The target is a nuclear transport factor 2 family protein from Microbacterium.

Target sequence: MRVVVESLLAEQAALLRRGEVRALAARYSADAQIVHSGGVAAGRDEIEAVFAAQFAEGVVLESLNEVGRGDDCVNYRAVLTVGGARIAVAGTFVLRDGEIWRHTTIVTTDS

Starting nanobody, numbered sequentially along the chain: DVQLQASGGGSVQAGGSLRLSCVASQNVSSLYVFGWYRQVPGSQRERVALIFWNVPILAGSVEGRFTISRDNAKNSIYLQMNNLKPEDSAVYYCRAYRKNSYWGQGTQVTVSS

Folding the sequences together gives this model.
């Protein structure tokens, strides 16, 4: 399914809230990377594992908001909760050929 | 495949401390989520501590008493347990995620009153 900047975040949030792990990973290109505060997930198998771990550990998306948009990238802020802890992040999705090619995220507040 | 080896359990009086260690066969900096779980016979494993995106998260029952950390140079994940209570007695397991979920062997912690 083609990913476009206009609906990227809304679709991502919906899939995250439903725990649609395979569908989330399918939005990423075969050579995609999620670069996060703890390391890198490279390729669809590792990216699927990231989302599977989030779902298995009860990570809940509280909010996901756009803070900037280019032709093929979206900057966002999000709040996640897990085990009573609140995790605030900022990040970017970069699209290529209708897929997420690079996805960066950084923890921005206390846990 | 990631292999995890947990150690550091033992017997201690209430109020005491123990440090659990979990050594990974692969670079822990590539692990996405890792944590410590515990289980008493007849119950499901419960999460005690988790590191998610490099953020430590503690269960409410152990917050302020336990600390989770990792040492990338030693490929190790630690659980420092202070002010131990009899209700902390359990078999403790470490867990890590990469392509799959991996469990370490359990290590027994026994806290006597």

Every structure here, and every gain, loss or tie in binding, is a computed estimate rather than a measurement.

## Mutant 1: Y32N

In the binder's CDR1, Y32 lies against target A41 and V50 and hydrogen-bonds to E46. Once Y32N is introduced, the binder is predicted to be neither tighter nor weaker. The asparagine stays on target V50 and bonds to its backbone and to Q54, which may repay the loss of the ring. The starting design remains the running best.

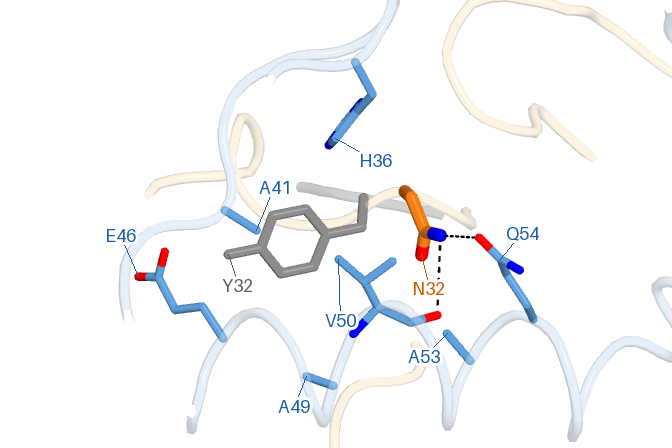
Y32N near target A41, E46, V50 and Q54, with the old side chain gray, the new one orange and target residues blue. Dashes in these pictures mark polar contacts in a single prediction; only those that persist from model to model count as bonds in the text.

## Mutant 2: F52T/I57A/Y97L

In CDR2, F52 sits among target Q54, V59, L80 and I87, and I57 covers target V82 and A85. CDR3's Y97 touches target A53 and bonds to E57. Note that these edits are expected to weaken the complex greatly, and they are dropped. The model finds no reliable placement for this binder. Shrinking three contact residues probably removes too much buried surface, though their shares cannot be separated.

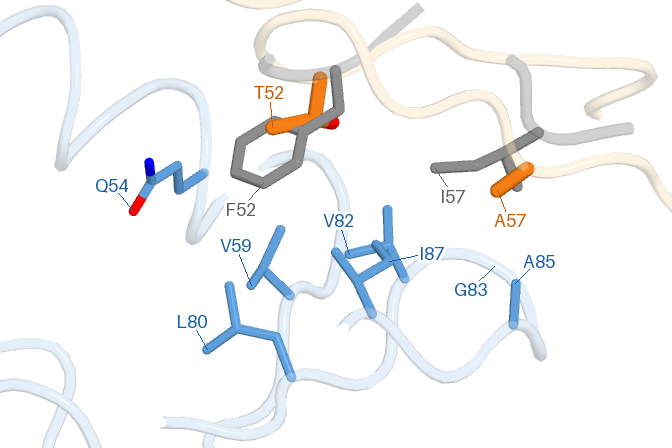
F52T and I57A with target V59, L80, V82, A85 and I87.

## Mutant 3: F52W

This edit enlarges the binder ring that faces target Q54, V59, L80 and I87. Against the running best, predicted binding is a tie, so F52 stays. Tryptophan keeps target Q54 and L80 and trades V59 and I87 for V82. The patch seems to accept a larger aromatic without rewarding it.

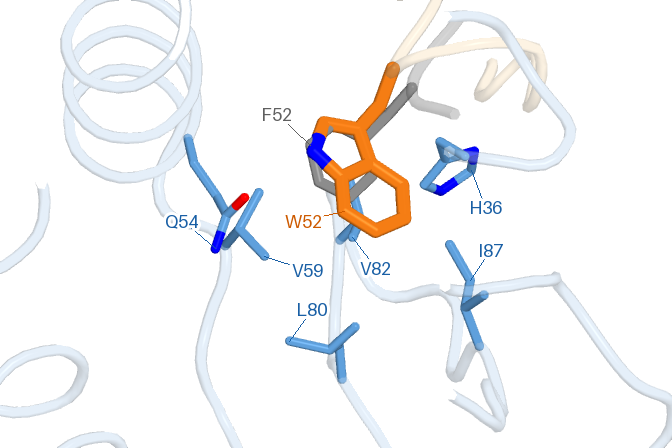
F52W among target Q54, V59, L80, V82 and I87.

## Mutant 4: R95T

R95 in CDR3 forms a salt bridge with E57, on a target helix. Binding-wise, the R95T variant is predicted to be impaired, and arginine is retained. Threonine makes no lasting contact, and binder Y97 also lets go of target E57. The arginine likely both balances that carboxylate and helps hold it where the tyrosine can reach it.

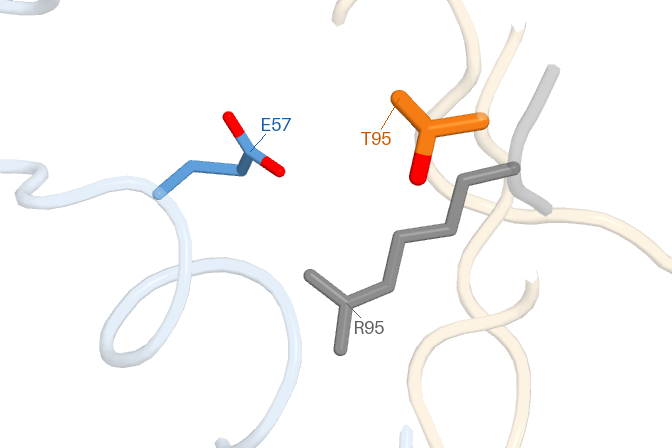
R95T beside target E57.

## Mutant 5: F52M/W53H/N54H

Along CDR2, F52 occupies the hydrophobic patch around target L80, W53 rests on target H36 and V50, and N54 grazes the target's S37–G38 loop. Think of this trio as a predicted downgrade to binding, which is not kept. M52 retains only target V59, while H53 bonds to target S37 and meets T105 and V107, and H54 leans on target S37. Thinner packing at position 52 is a plausible cause, but it is not isolated.

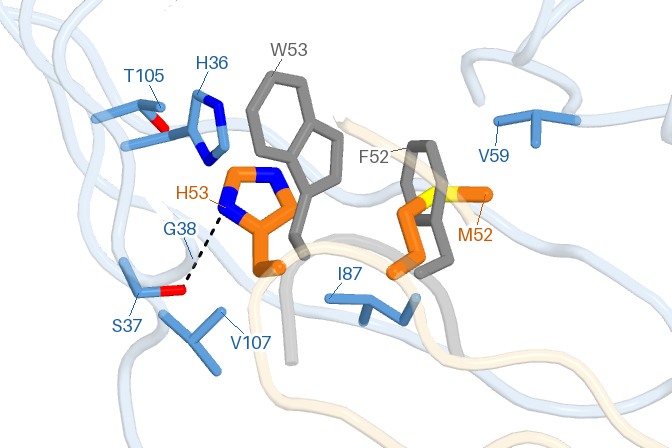
W53H and F52M with target S37, V59, T105 and V107.

## Mutant 6: F52Y/W53E/P56I

Binder F52, on the hydrophobic patch, and W53, on target H36 and V50, now change along with P56, which has no stable contact. With these edits in place, the binder is predicted to be weaker, and the running best stands. Y52 preserves the ring's contacts and adds a hydrogen bond to target Q54. Binder E53 touches only target H36, and I56 finds no partner. I suspect the cost lies in putting a charge where a large nonpolar ring sat.

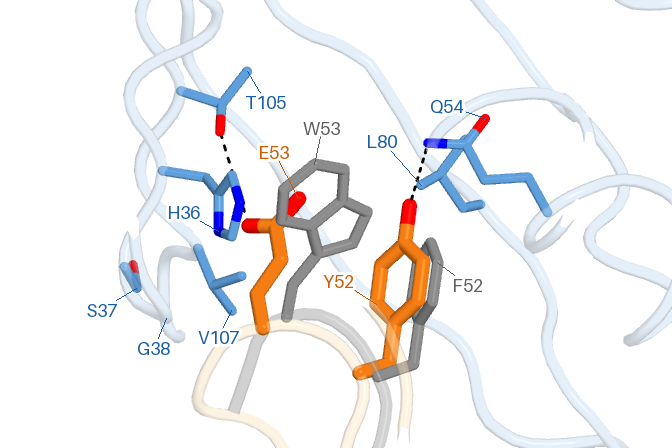
W53E and F52Y with target H36, Q54 and L80.

## Mutant 7: I57Y

Binder I57 rests on V82 and A85 in the target's strands. Note that I57Y is expected to weaken the complex, so isoleucine stays. The tyrosine touches target V82 and I87, while binder F52 loses I87 and binder Y97 loses target E57. The bigger ring may crowd its neighbor and shift the binder's seating.

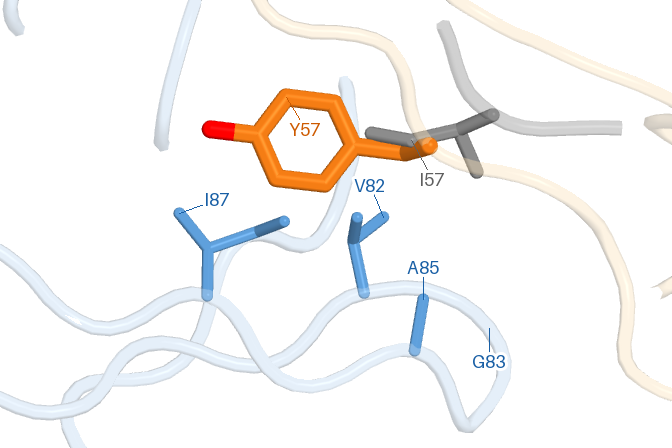
I57Y against target V82, G83, A85 and I87.

## Mutant 8: S29F/F52Y/W53M

CDR1's S29 skims target G38 and G39, F52 fills the hydrophobic patch, and W53 lies on target H36 and V50. Against the running best, the predicted binding advantage goes to the variant, and all three edits are carried forward. Y52 again bonds to target Q54, M53 reaches target V89, T105 and V107, and F29 has no persistent contact. Since F52Y also appears in mutant 6, a flexible, nonpolar methionine on the target's strands is a tempting explanation, though no edit is tested alone.

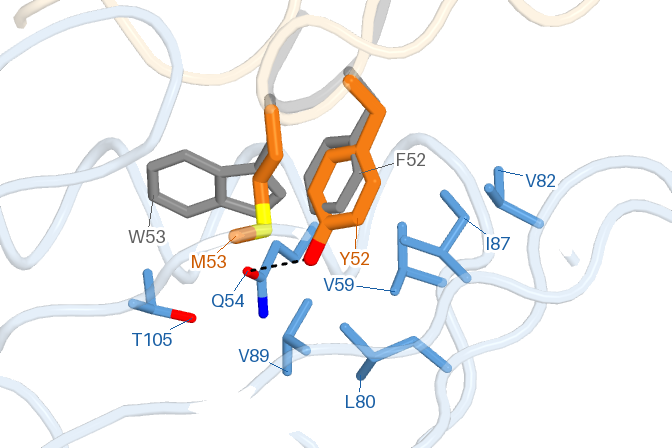
W53M and F52Y with target Q54, L80, I87, V89 and T105.

## Mutant 9: S30N/V33A/M53K

Binder S30 brushes target H36 and G38 through V40, V33 touches target A53 and E57, and M53 lies on target V89, T105 and V107. Binding-wise, this variant is predicted to be severely impaired, and it is discarded. No dependable bound arrangement emerges, so there are no new contacts to read. Lysine on a largely nonpolar surface is a likely liability, and trimming binder V33 may add to it.

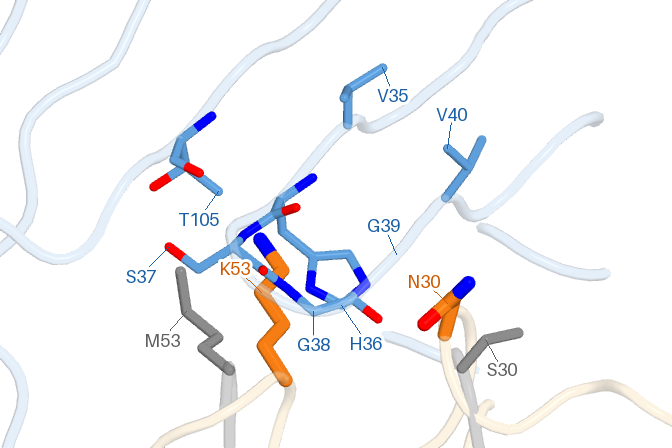
M53K and S30N, laid onto the earlier design's pose, near target H36, G38, V40 and T105.

## Mutant 10: L50E/R95I/Y97V

These binder residues all meet target E57: L50 by packing, R95 by a salt bridge and Y97 by a hydrogen bond, its ring also covering target A53 and A56. Think of the combination as a large downgrade in predicted binding, leaving the running best in place. Binder E50 puts a negative charge beside target E57, I95 loses contact, and V97 keeps only target A53. Framework Y37 and R47 also lose hydrogen bonds to E57. The carboxylate apparently suffers both lost partners and repulsion.

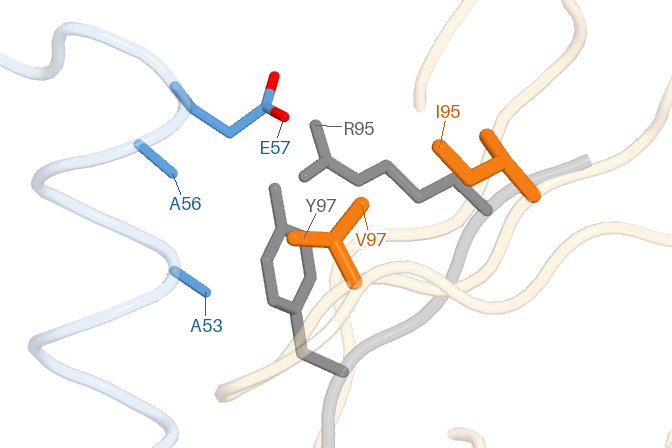
Y97V and R95I with target A53, A56 and E57.

## Mutant 11: Y32N/V33M/L58Y

In the running best, Y32 contacts target I34, H36, V50 and Q54, V33 meets target A53 and E57, and L58 has no regular partner. Once these edits are introduced, the binder is predicted to be tighter, and it becomes the running best. N32 touches target H36 and V50 and bonds to Q54, M33 keeps the valine's partners, and Y58 remains unengaged. Methionine may fit the helix more snugly, but the contacts do not clearly explain the gain, and Y32N alone is neutral in the starting design.

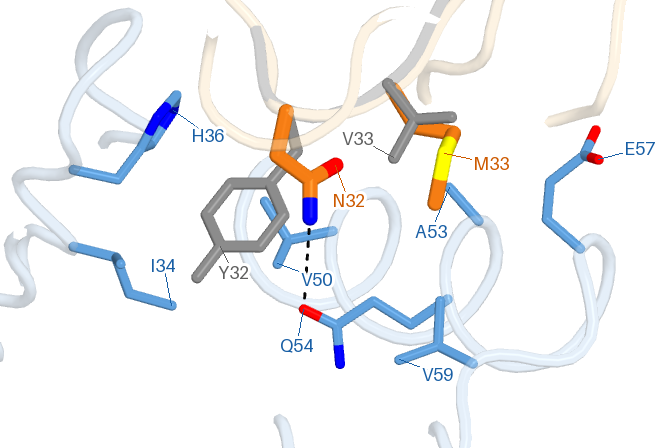
Y32N and V33M with target H36, V50, A53, Q54 and E57.

## Mutant 12: L50I

Binder L50 lies against target E57. Note that L50I is expected to leave the strength of the complex about unchanged, so leucine stays. Isoleucine only grazes target V82, while framework Y37 settles against target E57, perhaps making up for the missing contact.

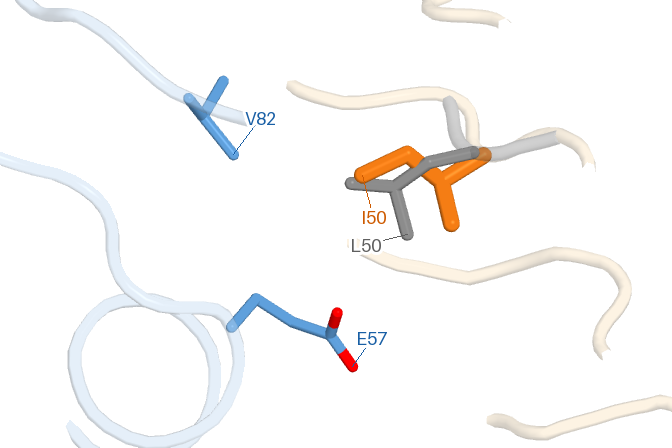
L50I with target E57 and V82.

## Mutant 13: N54S

Binder N54 now rests on target loop residues S37 and G38. Set against the running best, N54S ties in predicted binding and is not adopted. Serine hydrogen-bonds to the backbone of both residues. Such bonds may simply replace ones to water, for little net gain.

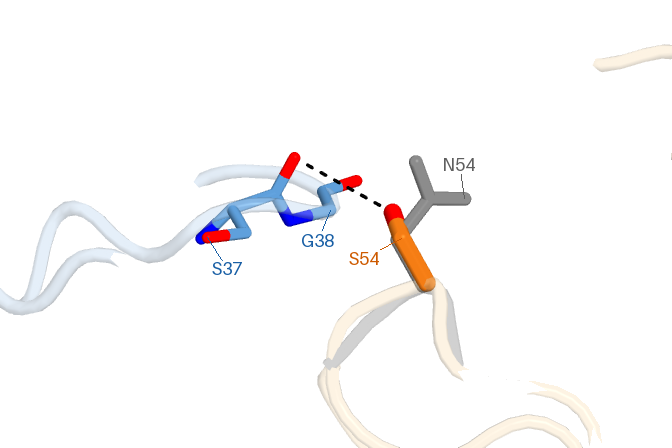
N54S beside target S37 and G38.

## Mutant 14: L31F

L31 in CDR1 touches target A41 and E46, where a strand meets a helix. Binding-wise, the L31F variant is predicted to be improved, and it becomes the running best. The ring keeps both partners and adds target A49, and its backbone bonds to target H36. Binder N32 swaps its bond to target Q54 for one to the A49 backbone. The broader side chain probably covers these small alanines better and helps seat the loop.

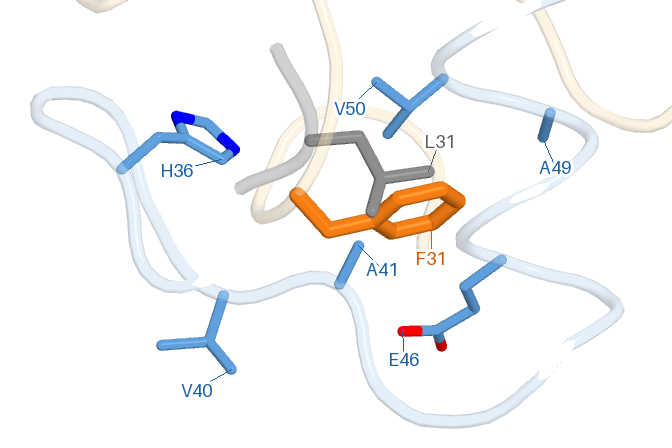
L31F with target H36, A41, E46 and A49.

## Mutant 15: N54K

With F31 in place, binder N54 only skims target S37 and G38. Once N54K is introduced, the binder is predicted to be weaker, so asparagine stays. Lysine presses on both residues and bonds to the S37 backbone, but binder F31, N32 and R70 each lose a hydrogen bond to the target. Accommodating the long side chain seems to disturb more useful contacts elsewhere.

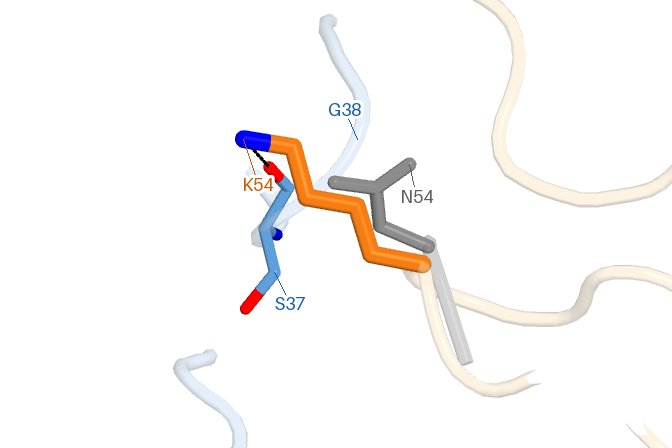
N54K beside target S37 and G38.

## Mutant 16: I57G

This edit removes the binder side chain covering target V82 and A85. Note that I57G is expected to weaken the complex sharply, and it is not kept. Glycine scarcely reaches target G83 and A85, and binder F31 and N32 lose their hydrogen bonds to the target. Lost packing and a looser loop may both contribute. Taken with I57Y, this suggests a site suited to a medium-sized aliphatic group.

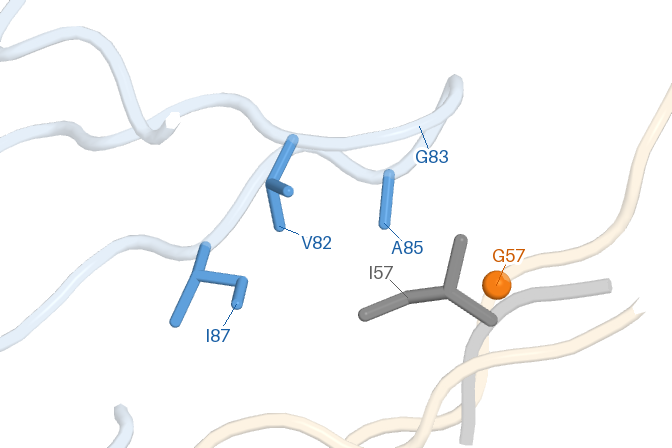
I57G with target V82, G83, A85 and I87.

## Mutant 17: S30E/N32Q/Y52F

Binder S30 brushes target G38 through V40, N32 touches target V50 and bonds to the A49 backbone, and Y52 bonds to target Q54 from the hydrophobic patch. In predicted binding, the advantage goes to the running best, which stands. F52 keeps the packing but loses the bond, Q32 bonds to target Q54 instead of A49, and E30 remains peripheral. Binder F31 also loses its bond to target H36. The rearranged hydrogen bonds may be responsible, but no single edit can be blamed.

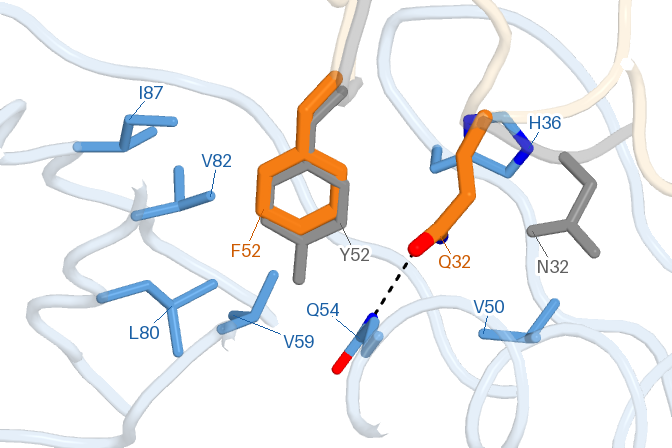
Y52F and N32Q with target H36, V50, Q54, V59 and L80.

## Mutant 18: F31N

Binder F31 covers target A41, E46 and A49, with its backbone bonded to target H36. Think of F31N as a major downgrade to predicted binding, so phenylalanine stays. Asparagine makes only glancing contact with target H36, G38 and V40, and binder N32 loses its bond to target A49. Alongside the leucine result, this suggests that nonpolar bulk here anchors CDR1.

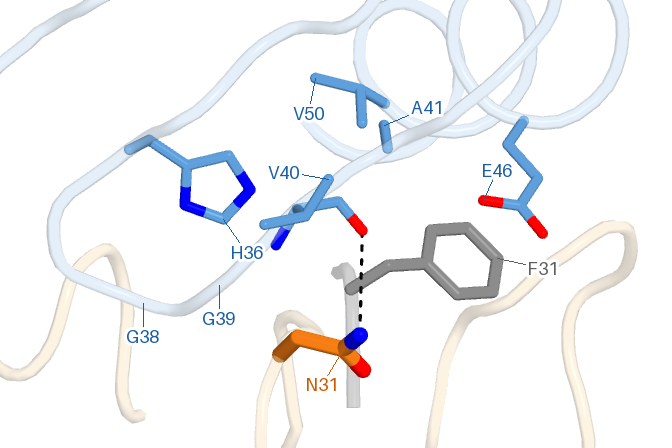
F31N with target H36, G38, V40, A41 and E46.

## The final design and what the target favors

The overall best is mutant 14, which carries S29F/L31F/Y32N/V33M/F52Y/W53M/L58Y. It is predicted to bind far better than the start, and its interface is modelled with confidence.

Final sequence: DVQLQASGGGSVQAGGSLRLSCVASQNVFSFNMFGWYRQVPGSQRERVALIYMNVPIYAGSVEGRFTISRDNAKNSIYLQMNNLKPEDSAVYYCRAYRKNSYWGQGTQVTVSS

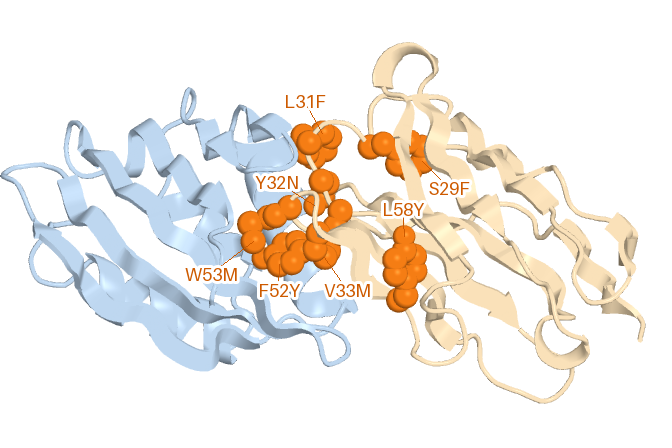
The final complex, with the target pale blue, the binder pale orange and side chains that differ from the start as orange spheres.

The predictions favor a binder that surrounds target E57 with positive charges and hydrogen-bond donors: R47 and R95 for salt bridges, Y37 and Y97 for hydrogen bonds, with M33 and L50 packed alongside. Binder R98 pairs with another acid on that helix, E46.

On the target's strands, they favor a hydrophobic CDR2. That means an aromatic at binder position 52, where tyrosine can also bond to target Q54, a nonpolar residue such as methionine at 53, and aliphatic side chains at 55 and 57. In CDR1 they favor phenylalanine at 31, the only gain traced to a single edit. Binder N32 and M33 fit beside it, though their benefit, like that of Y52 and M53, is seen only in combination.

The predictions argue against removing binder R95, a small polar residue at 31, glycine or tyrosine at 57, and lysine at 54. With less certainty, because the edits come in groups, they also disfavor either charge at binder position 53 and an acid at 50, next to target E57.